Client: What is the target, and where does the binder sit?

Consultant: It is an archaeal NusA-like transcription elongation protein, possibly just one domain. The site combines helical surfaces, a strand edge and neighbouring loops.

Client: Here are the target and the starting 63-residue minibinder.

Target: MEEIRMMNAVQQLTRVMPKDCIIEENLVSFLIPSKLMGKAIGKKAVNIKELENSLKKRVEFVAEYEKAEDVFANALEVNYLSSKKTDSKIVLNLNSISKAKVMKNNSRMKRVKELIKRNYGAELVIK

Starting binder: MEKTDEELLEEAKDLVEAYAYATGRKDAQLLSDESLLRFYKAAKKEFGDDSDAIAKAYRKKIQ

Co-folded model of the target and the binder:
């Protein structure tokens, strides 16, 4: 499976095992335990740059936190006003500036929501 | 031998730039060298070698 091959490449190069990845035509996004982000990135981003050369794709790291809200907020560089959780949904309330920021990064927003769906079992919705 | 202020400042710059690169963000260093060094010394005291915690704290400071 291509996902397993991609995650093994990260492990071999950085000694960090990603939790998951999303593969696109020109980019691979990896979900990385937050405490291991520095090790995965490497000094001066040397590990991530070398990984990009090896995979022939741009590489994005998304930090894993205990709360899905924090994964989203950190990855999209926003703060949320509140969150409301149900069995299968997390509704984030963002101010207009934060909404605009998220919309500017629509592709990243979609990847992060998918990682959250896969790894937290929840559909994250922006209100 | 203790790290010099110059060595600590270089570490701080490397961390800020590496995290921006890894997450696709283009917001490089937004503090003066002096302010970044003061921030980094305090952050190292609080968080030790937890680079993600330091980077997260940096982002909150510059928001």
């Amino acid at each position: 499976m291509e996902e397993i091959r991609m995650m093994n490449a990260v492990q071999q190069l950085t000694r960090v095992m990603p939790k998951d990845c999303i593969i696109e035509e020109n980019l691979v996004s990896f979900l990385i335990p937050s405490k291991l982000m520095g090790k995965a990135i490497g000094k001066k981003a040397v590990n991530i740059k070398e990984l990009e050369n090896s995979l022939k794709k741009r590489v994005e790291f998304v930090a894993e936190y205990e709360k899905a809200e924090d994964v989203f907020a950190n990855a999209l560089e926003v703060n949320y006003l509140s969150s409301k959780k149900t069995d299968s949904k997390i509704v984030l309330n963002l101010n207009s500036i934060s909404k605009a920021k998220v919309m500017k990064n629509n592709s990243r927003m979609k990847r992060v929501k998918e990682l959250i769906k896969r790894n937290y079992g929840a559909e994250l919705v922006i209100k | 031998m203790e790290k010099t202020d110059e060595e600590l400042l270089e570490e701080a710059k490397d961390l800020v730039e590496a995290y921006a690169y890894a997450t696709g963000r283009k917001d490089a260093q937004l503090l003066s060298d002096e302010s970044l060094l003061r921030f980094y010394k305090a952050a190292k005291k609080e968080f030790g070698d937890d680079s993600d915690a330091i980077a997260k704290a940096y982002r909150k400071k510059i928001q």

Consultant: The binder's first helix lies along target M37, G38, I41 and the stretch from K44 to E52, while its third helix reaches target S34, Y65 and E77. All structures and binding effects here are computed, not measured.

Client: How does a binder mutant with E10D and D27Y fare?

Consultant: It ranks about level with the start, which remains the parent sequence. In helix 1, E10 only grazes target K44, and the shorter aspartate has no lasting contact. Loop position 27 stays off the target with either side chain, so there seems little to lose.

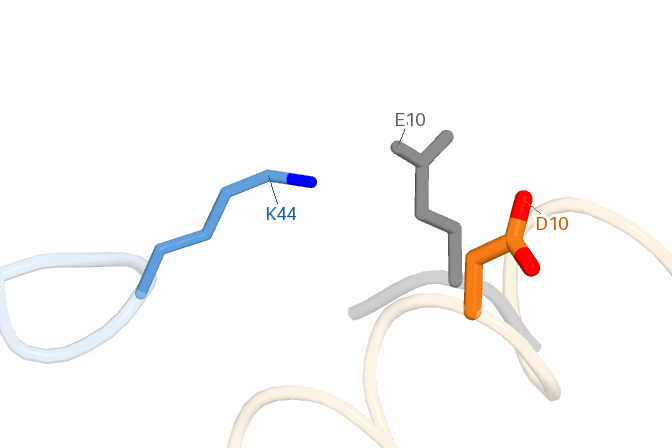
E10D near target K44, with the old side chain gray, the new one orange and target residues blue. Dashes in these pictures mark polar contacts in a single prediction; the text counts only contacts that most of the models share.

Client: What about D50E with R59Q?

Consultant: Computed binding is essentially unchanged, so neither is kept. Loop residue D50 loses its salt bridge to target K35. In helix 3, glutamine still rests against target E77 but lacks arginine's charge pairing. New packing, including binder A22 on target F61, may compensate.

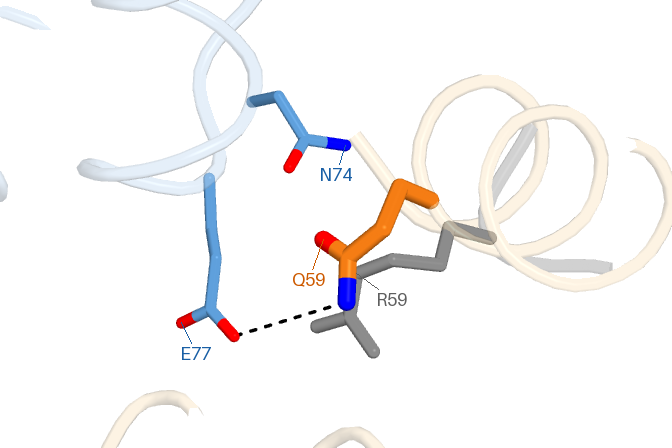
R59Q with target N74 and E77.

Client: And T23A with K56Q?

Consultant: This mutant ranks far higher and becomes the parent sequence. At the end of helix 1, T23's backbone hydrogen bond to target R108 gives way to light contact. In helix 3, K56 merely brushes target Y65, whereas Q56 packs against target N74. Alanine favors helices and neutral glutamine may fit more comfortably, but their contributions cannot be separated.

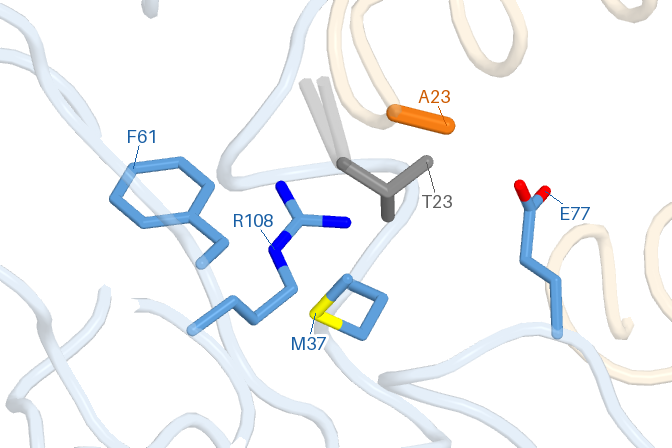
T23A with target M37, F61, E77 and R108.

Client: What do Y19F, Q29K and S35D do together?

Consultant: They are predicted to strengthen binding, and all are carried forward. In helix 1, Y19 hydrogen-bonds to the backbone of target G38 and touches I41. Without the hydroxyl, F19 lies across M37, G38 and I41, a nonpolar patch suited to its ring. Binder positions 29, in a loop, and 35, in helix 2, make no stable contact, so Y19F is the likeliest cause, though it is not isolated.

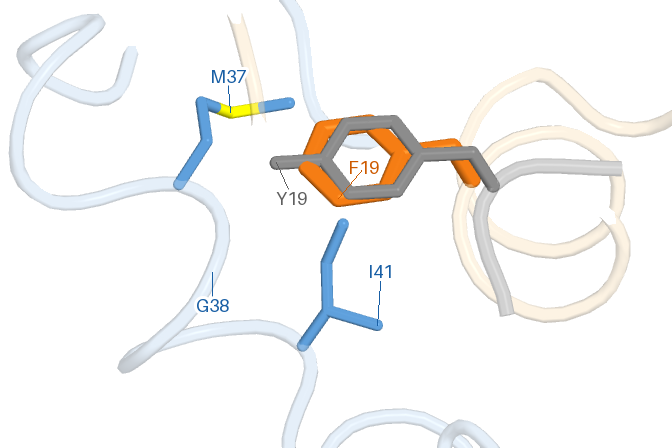
Y19F with target M37, G38 and I41.

Client: What happens with F19L alone?

Consultant: Computed binding goes down sharply, and the parent sequence stays. F19's packing on target M37, G38 and I41 is replaced by a complex too uncertain to interpret. Leucine is also hydrophobic, so the patch probably needs the ring's broad, flat shape.

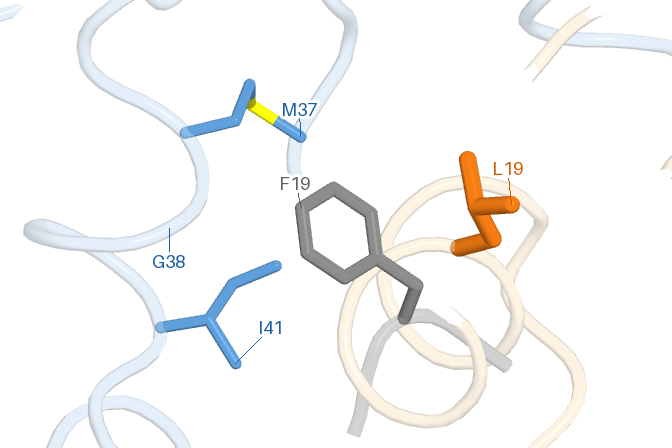
F19L with target M37, G38 and I41.

Client: And A18G by itself?

Consultant: Computed binding goes up, making this the parent sequence. A18, in helix 1, presses against target K44 and A45, while glycine only skims I41 and A45. Binder D14 gains packing on target K43, and binder A22 on target F61. Glycine usually destabilizes helices, but removing the methyl may let this one settle closer.

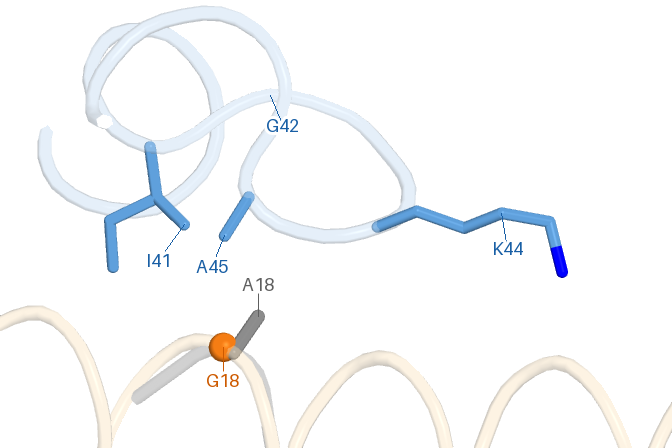
A18G with target I41, G42, K44 and A45.

Client: How about E10K, F19M and Q56S?

Consultant: The mutant ranks far lower and is dropped. In the parent sequence, E10 forms a salt bridge with target K44, F19 covers the nonpolar patch, and Q56 meets target N74. The mutant has no reliable placement. Charge reversal, loss of the ring and a shorter side chain could each contribute.

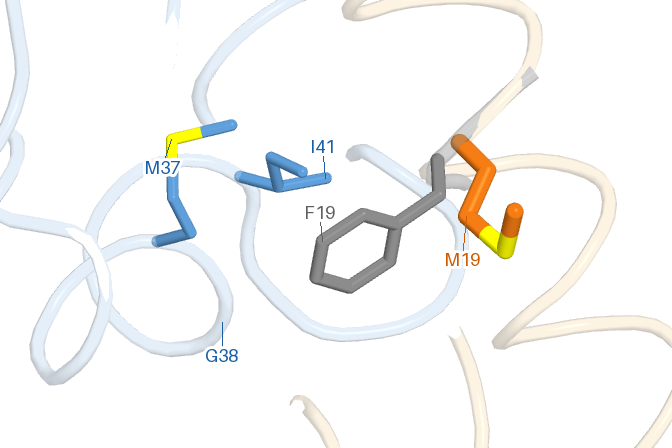
F19M with target M37, G38 and I41.

Client: What comes of Y21F, A23G and R59K?

Consultant: These are predicted to weaken binding greatly, so none is kept. Y21, in helix 1, lies against target A45, I48, K49 and E52, hydrogen-bonding to E52 as phenylalanine cannot. Glycine may loosen the helix end near target R108, and lysine may not reproduce R59's hydrogen bond to target N74. With no trustworthy pose, the cause remains open.

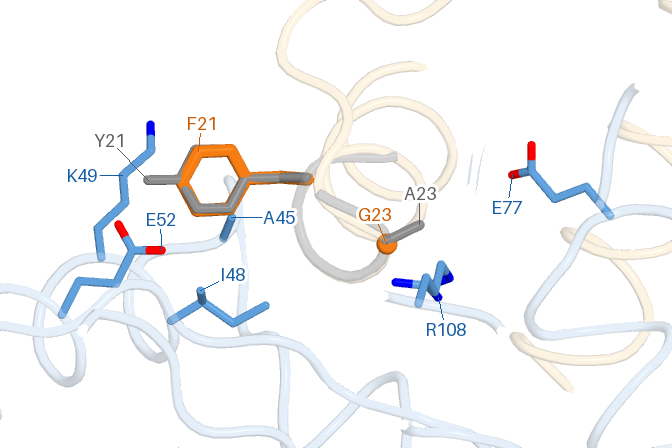
Y21F and A23G with target A45, I48, K49, E52, E77 and R108.

Client: What about F19W with A22H?

Consultant: Computed binding falls steeply, and both are discarded. Tryptophan leaves the nonpolar patch and just grazes target E77. In helix 1, H22 retains alanine's packing on target I41 and F61 and adds I48, but the backbone pairing with F61 is replaced by another hydrogen bond. Binder R59 also loses its bond to target N74, suggesting that the added bulk shifts the binder.

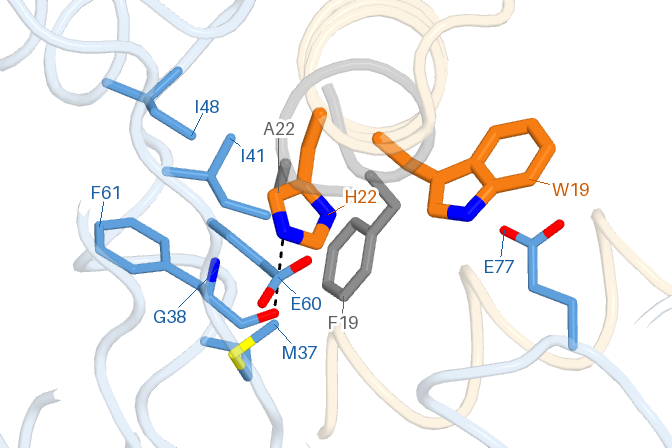
A22H and F19W with target M37, G38, I41, I48, F61 and E77.

Client: And F19Y with D52S?

Consultant: This mutant ranks well below the parent sequence, a large drop, and is set aside. Tyrosine regains the hydrogen bond to target G38 but packs only on M37 and I41. In helix 3, serine keeps D52's hydrogen bond to target Y65 and contact with S34, yet loses packing on M37 and Y65. The hydrogen bonds apparently do not make up for the looser fit.

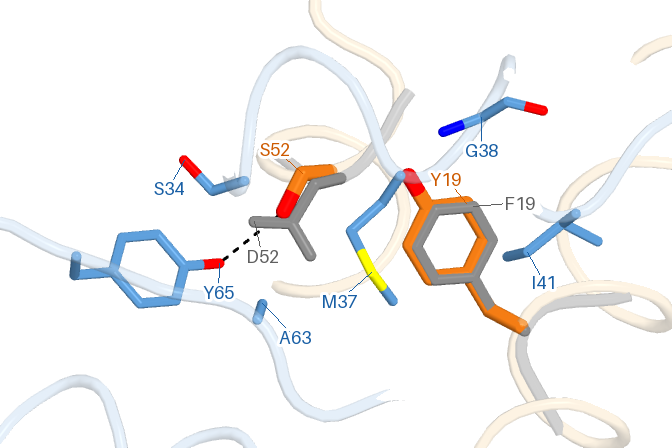
D52S and F19Y with target S34, M37, G38, I41, A63 and Y65.

Client: How do D5E, F19Y and Q56E fare?

Consultant: Predicted binding is much weaker, so the parent sequence stands. Position 5, in helix 1, stays off the target. Y19 keeps the ring's packing and bonds to target G38, while E56 trades packing on target N74 for a hydrogen bond. Binder R59 loses its own bond to N74 and gains one to N79. These contacts do not readily explain so large a loss.

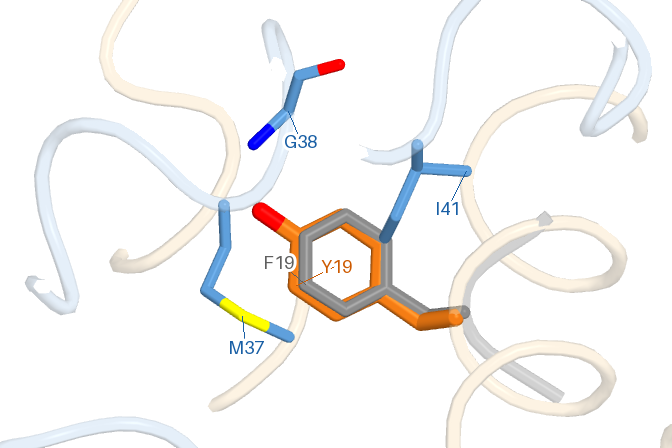
F19Y with target M37, G38 and I41.

Client: What about K26S, D27Y and D52H?

Consultant: The mutant ranks far lower and is not retained. Loop positions 26 and 27 remain almost clear of the target. Histidine keeps D52's partners and adds target A63 and N74, but binder A22 loses its backbone bond and packing with target F61, and binder R59 its bond to N74. The larger side chain may gain local contacts at the expense of the overall fit.

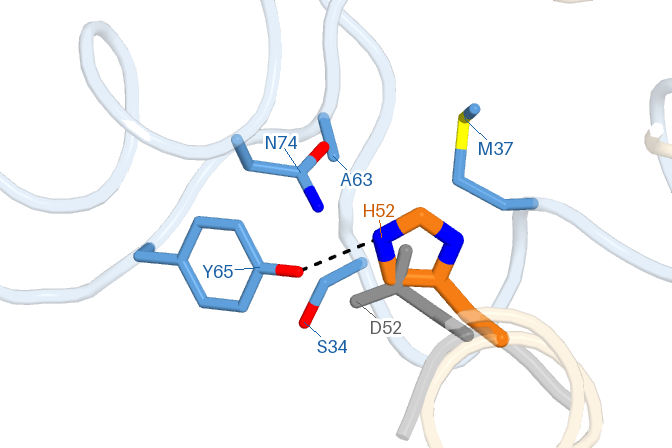
D52H with target S34, M37, A63, Y65 and N74.

Client: And D14E, R25E and D52E?

Consultant: Computed binding goes down heavily, and all are left behind. E14, in helix 1, stays against target K43 and K44, and binder E52 keeps aspartate's partners. In the loop, however, R25's salt bridge with target E77 becomes a meeting of like charges. Repulsion is a plausible cause, though binder A22 also loses its hold on target F61.

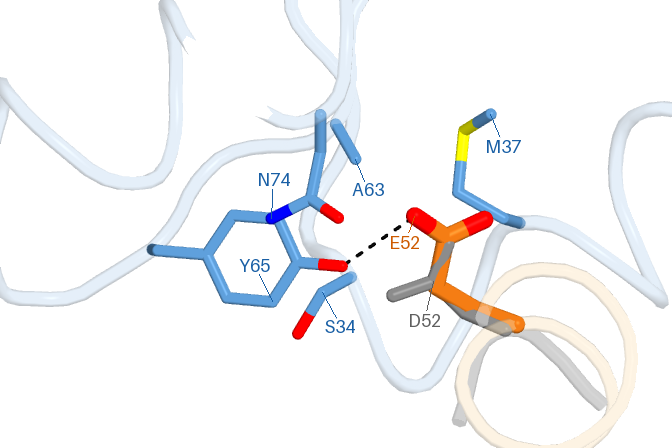
D52E with target S34, M37, A63, Y65 and N74.

Client: What does F19Y do alongside D52H?

Consultant: The pair is predicted to weaken binding severely and is not adopted. Of the nonpolar patch, Y19 retains only target M37. H52 still hydrogen-bonds to target Y65 but no longer packs against it, and binder Q56 replaces R59 in bonding to target N74. Poorer coverage of the patch may matter, but either substitution could be responsible.

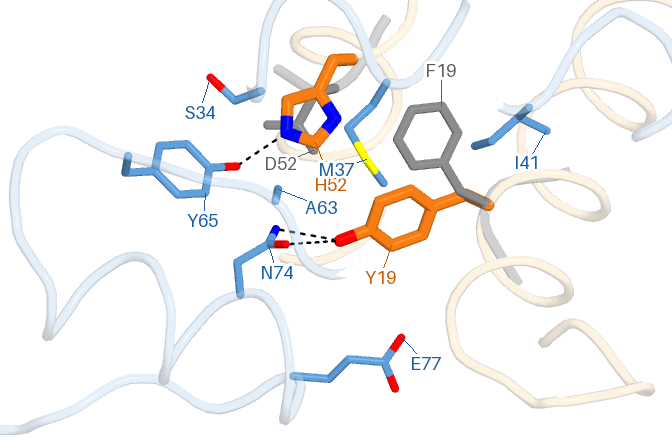
D52H and F19Y with target S34, M37, I41, Y65, N74 and E77.

Client: How about R59N with K60A in helix 3?

Consultant: This mutant ranks lower, leaving the parent sequence in place. Asparagine still touches target E77 but loses arginine's hydrogen bond to N74, and alanine gives up K60's faint contact with target N79. Reach may matter here, although the earlier R59Q mutant holds level in a different background.

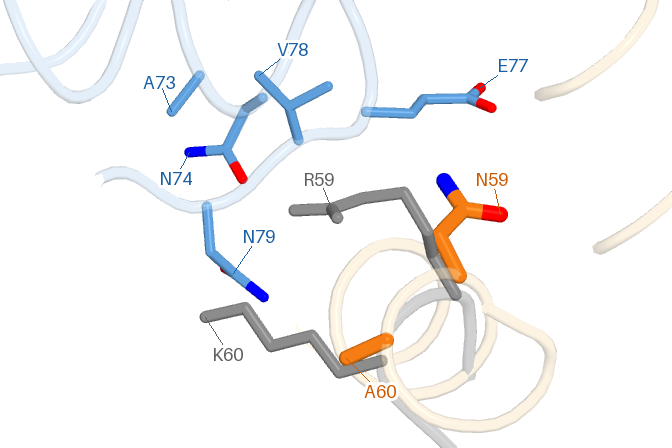
R59N and K60A with target A73, N74, E77, V78 and N79.

Client: And D14Q with Q63V?

Consultant: Computed binding drops a long way, so neither carries forward. D14 packs against target K43 and bonds to the K44 backbone, whereas neutral glutamine hardly meets either lysine. At the binder's tail, valine loses Q63's hydrogen bond to the backbone of target E77. Both polar attachments may contribute.

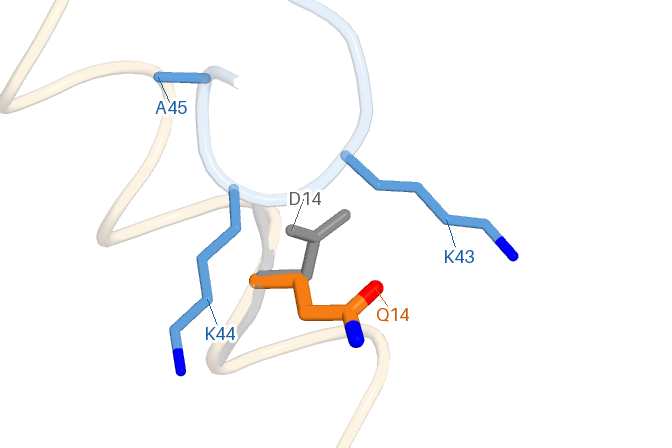
D14Q with target K43, K44 and A45.

Client: What does Q63F do alone?

Consultant: It is predicted to weaken binding and is dropped. The ring rests on target K101 but cannot replace glutamine's hydrogen bond to E77, which suggests that the tail benefits more from polar bonding than from hydrophobic bulk.

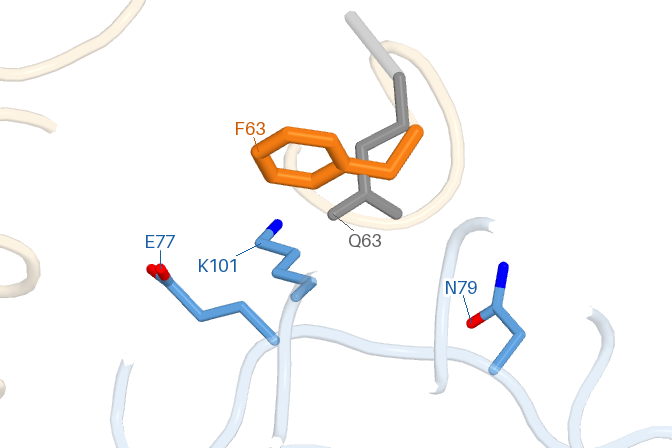
Q63F with target E77, N79 and K101.

Client: What about F19R, D50E and S51I?

Consultant: The mutant ranks far below the parent sequence and is discarded. Arginine brings charge to the nonpolar patch and keeps only target M37. Binder positions 50 and 51, at the start of helix 3, lose their light contacts with target S34, K35 and G38, and binder D52 slips off S34 and M37. Losing the ring is a likely contributor.

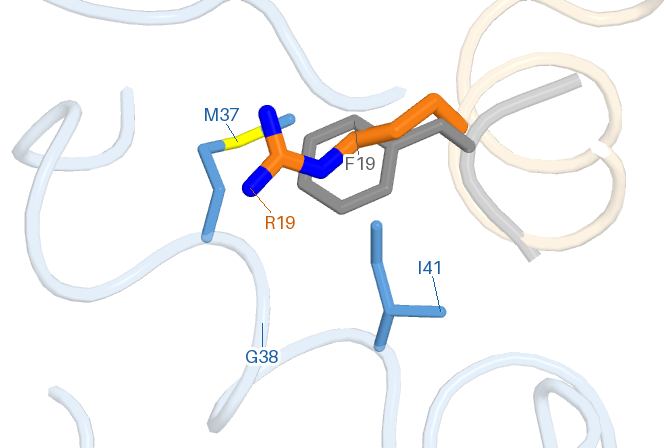
F19R with target M37, G38 and I41.

Client: Which design is best overall?

Consultant: The one combining A18G, Y19F, T23A, Q29K, S35D and K56Q. It ranks far higher than the start, with a confidently predicted interface.

Final binder: MEKTDEELLEEAKDLVEGFAYAAGRKDAKLLSDEDLLRFYKAAKKEFGDDSDAIAQAYRKKIQ

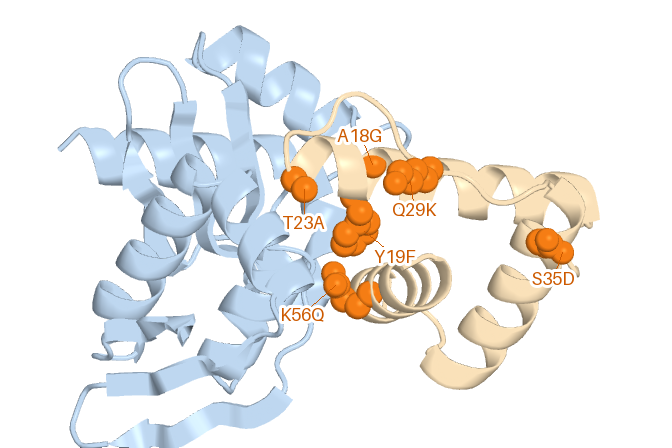
The final complex, with the target pale blue, the binder pale orange and side chains that differ from the start as orange spheres.

Client: So what does this target want from a binder?

Consultant: The predictions favor a close-fitting first helix, with phenylalanine at binder position 19 over target M37, G38 and I41, and glycine at 18. Those preferences rest on single substitutions, as does glutamine at 63, bonding to the backbone of target E77.

The rest is inferred from contacts and combined substitutions. The favored design has small alanines at 22, against target F61, and at 23, with Y21 bonding to target E52. Acidic E10 and D14 face target K43 and K44, while basic R25 pairs with target E77. In helix 3, compact D52 fits against target S34, M37 and Y65, and the long polar Q56 and R59 reach target N74.

The predictions argue against replacing F19, adding bulk at 22 or 52, putting an acid opposite target E77, or making the tail hydrophobic. They favor a snug overall fit over extra local contacts.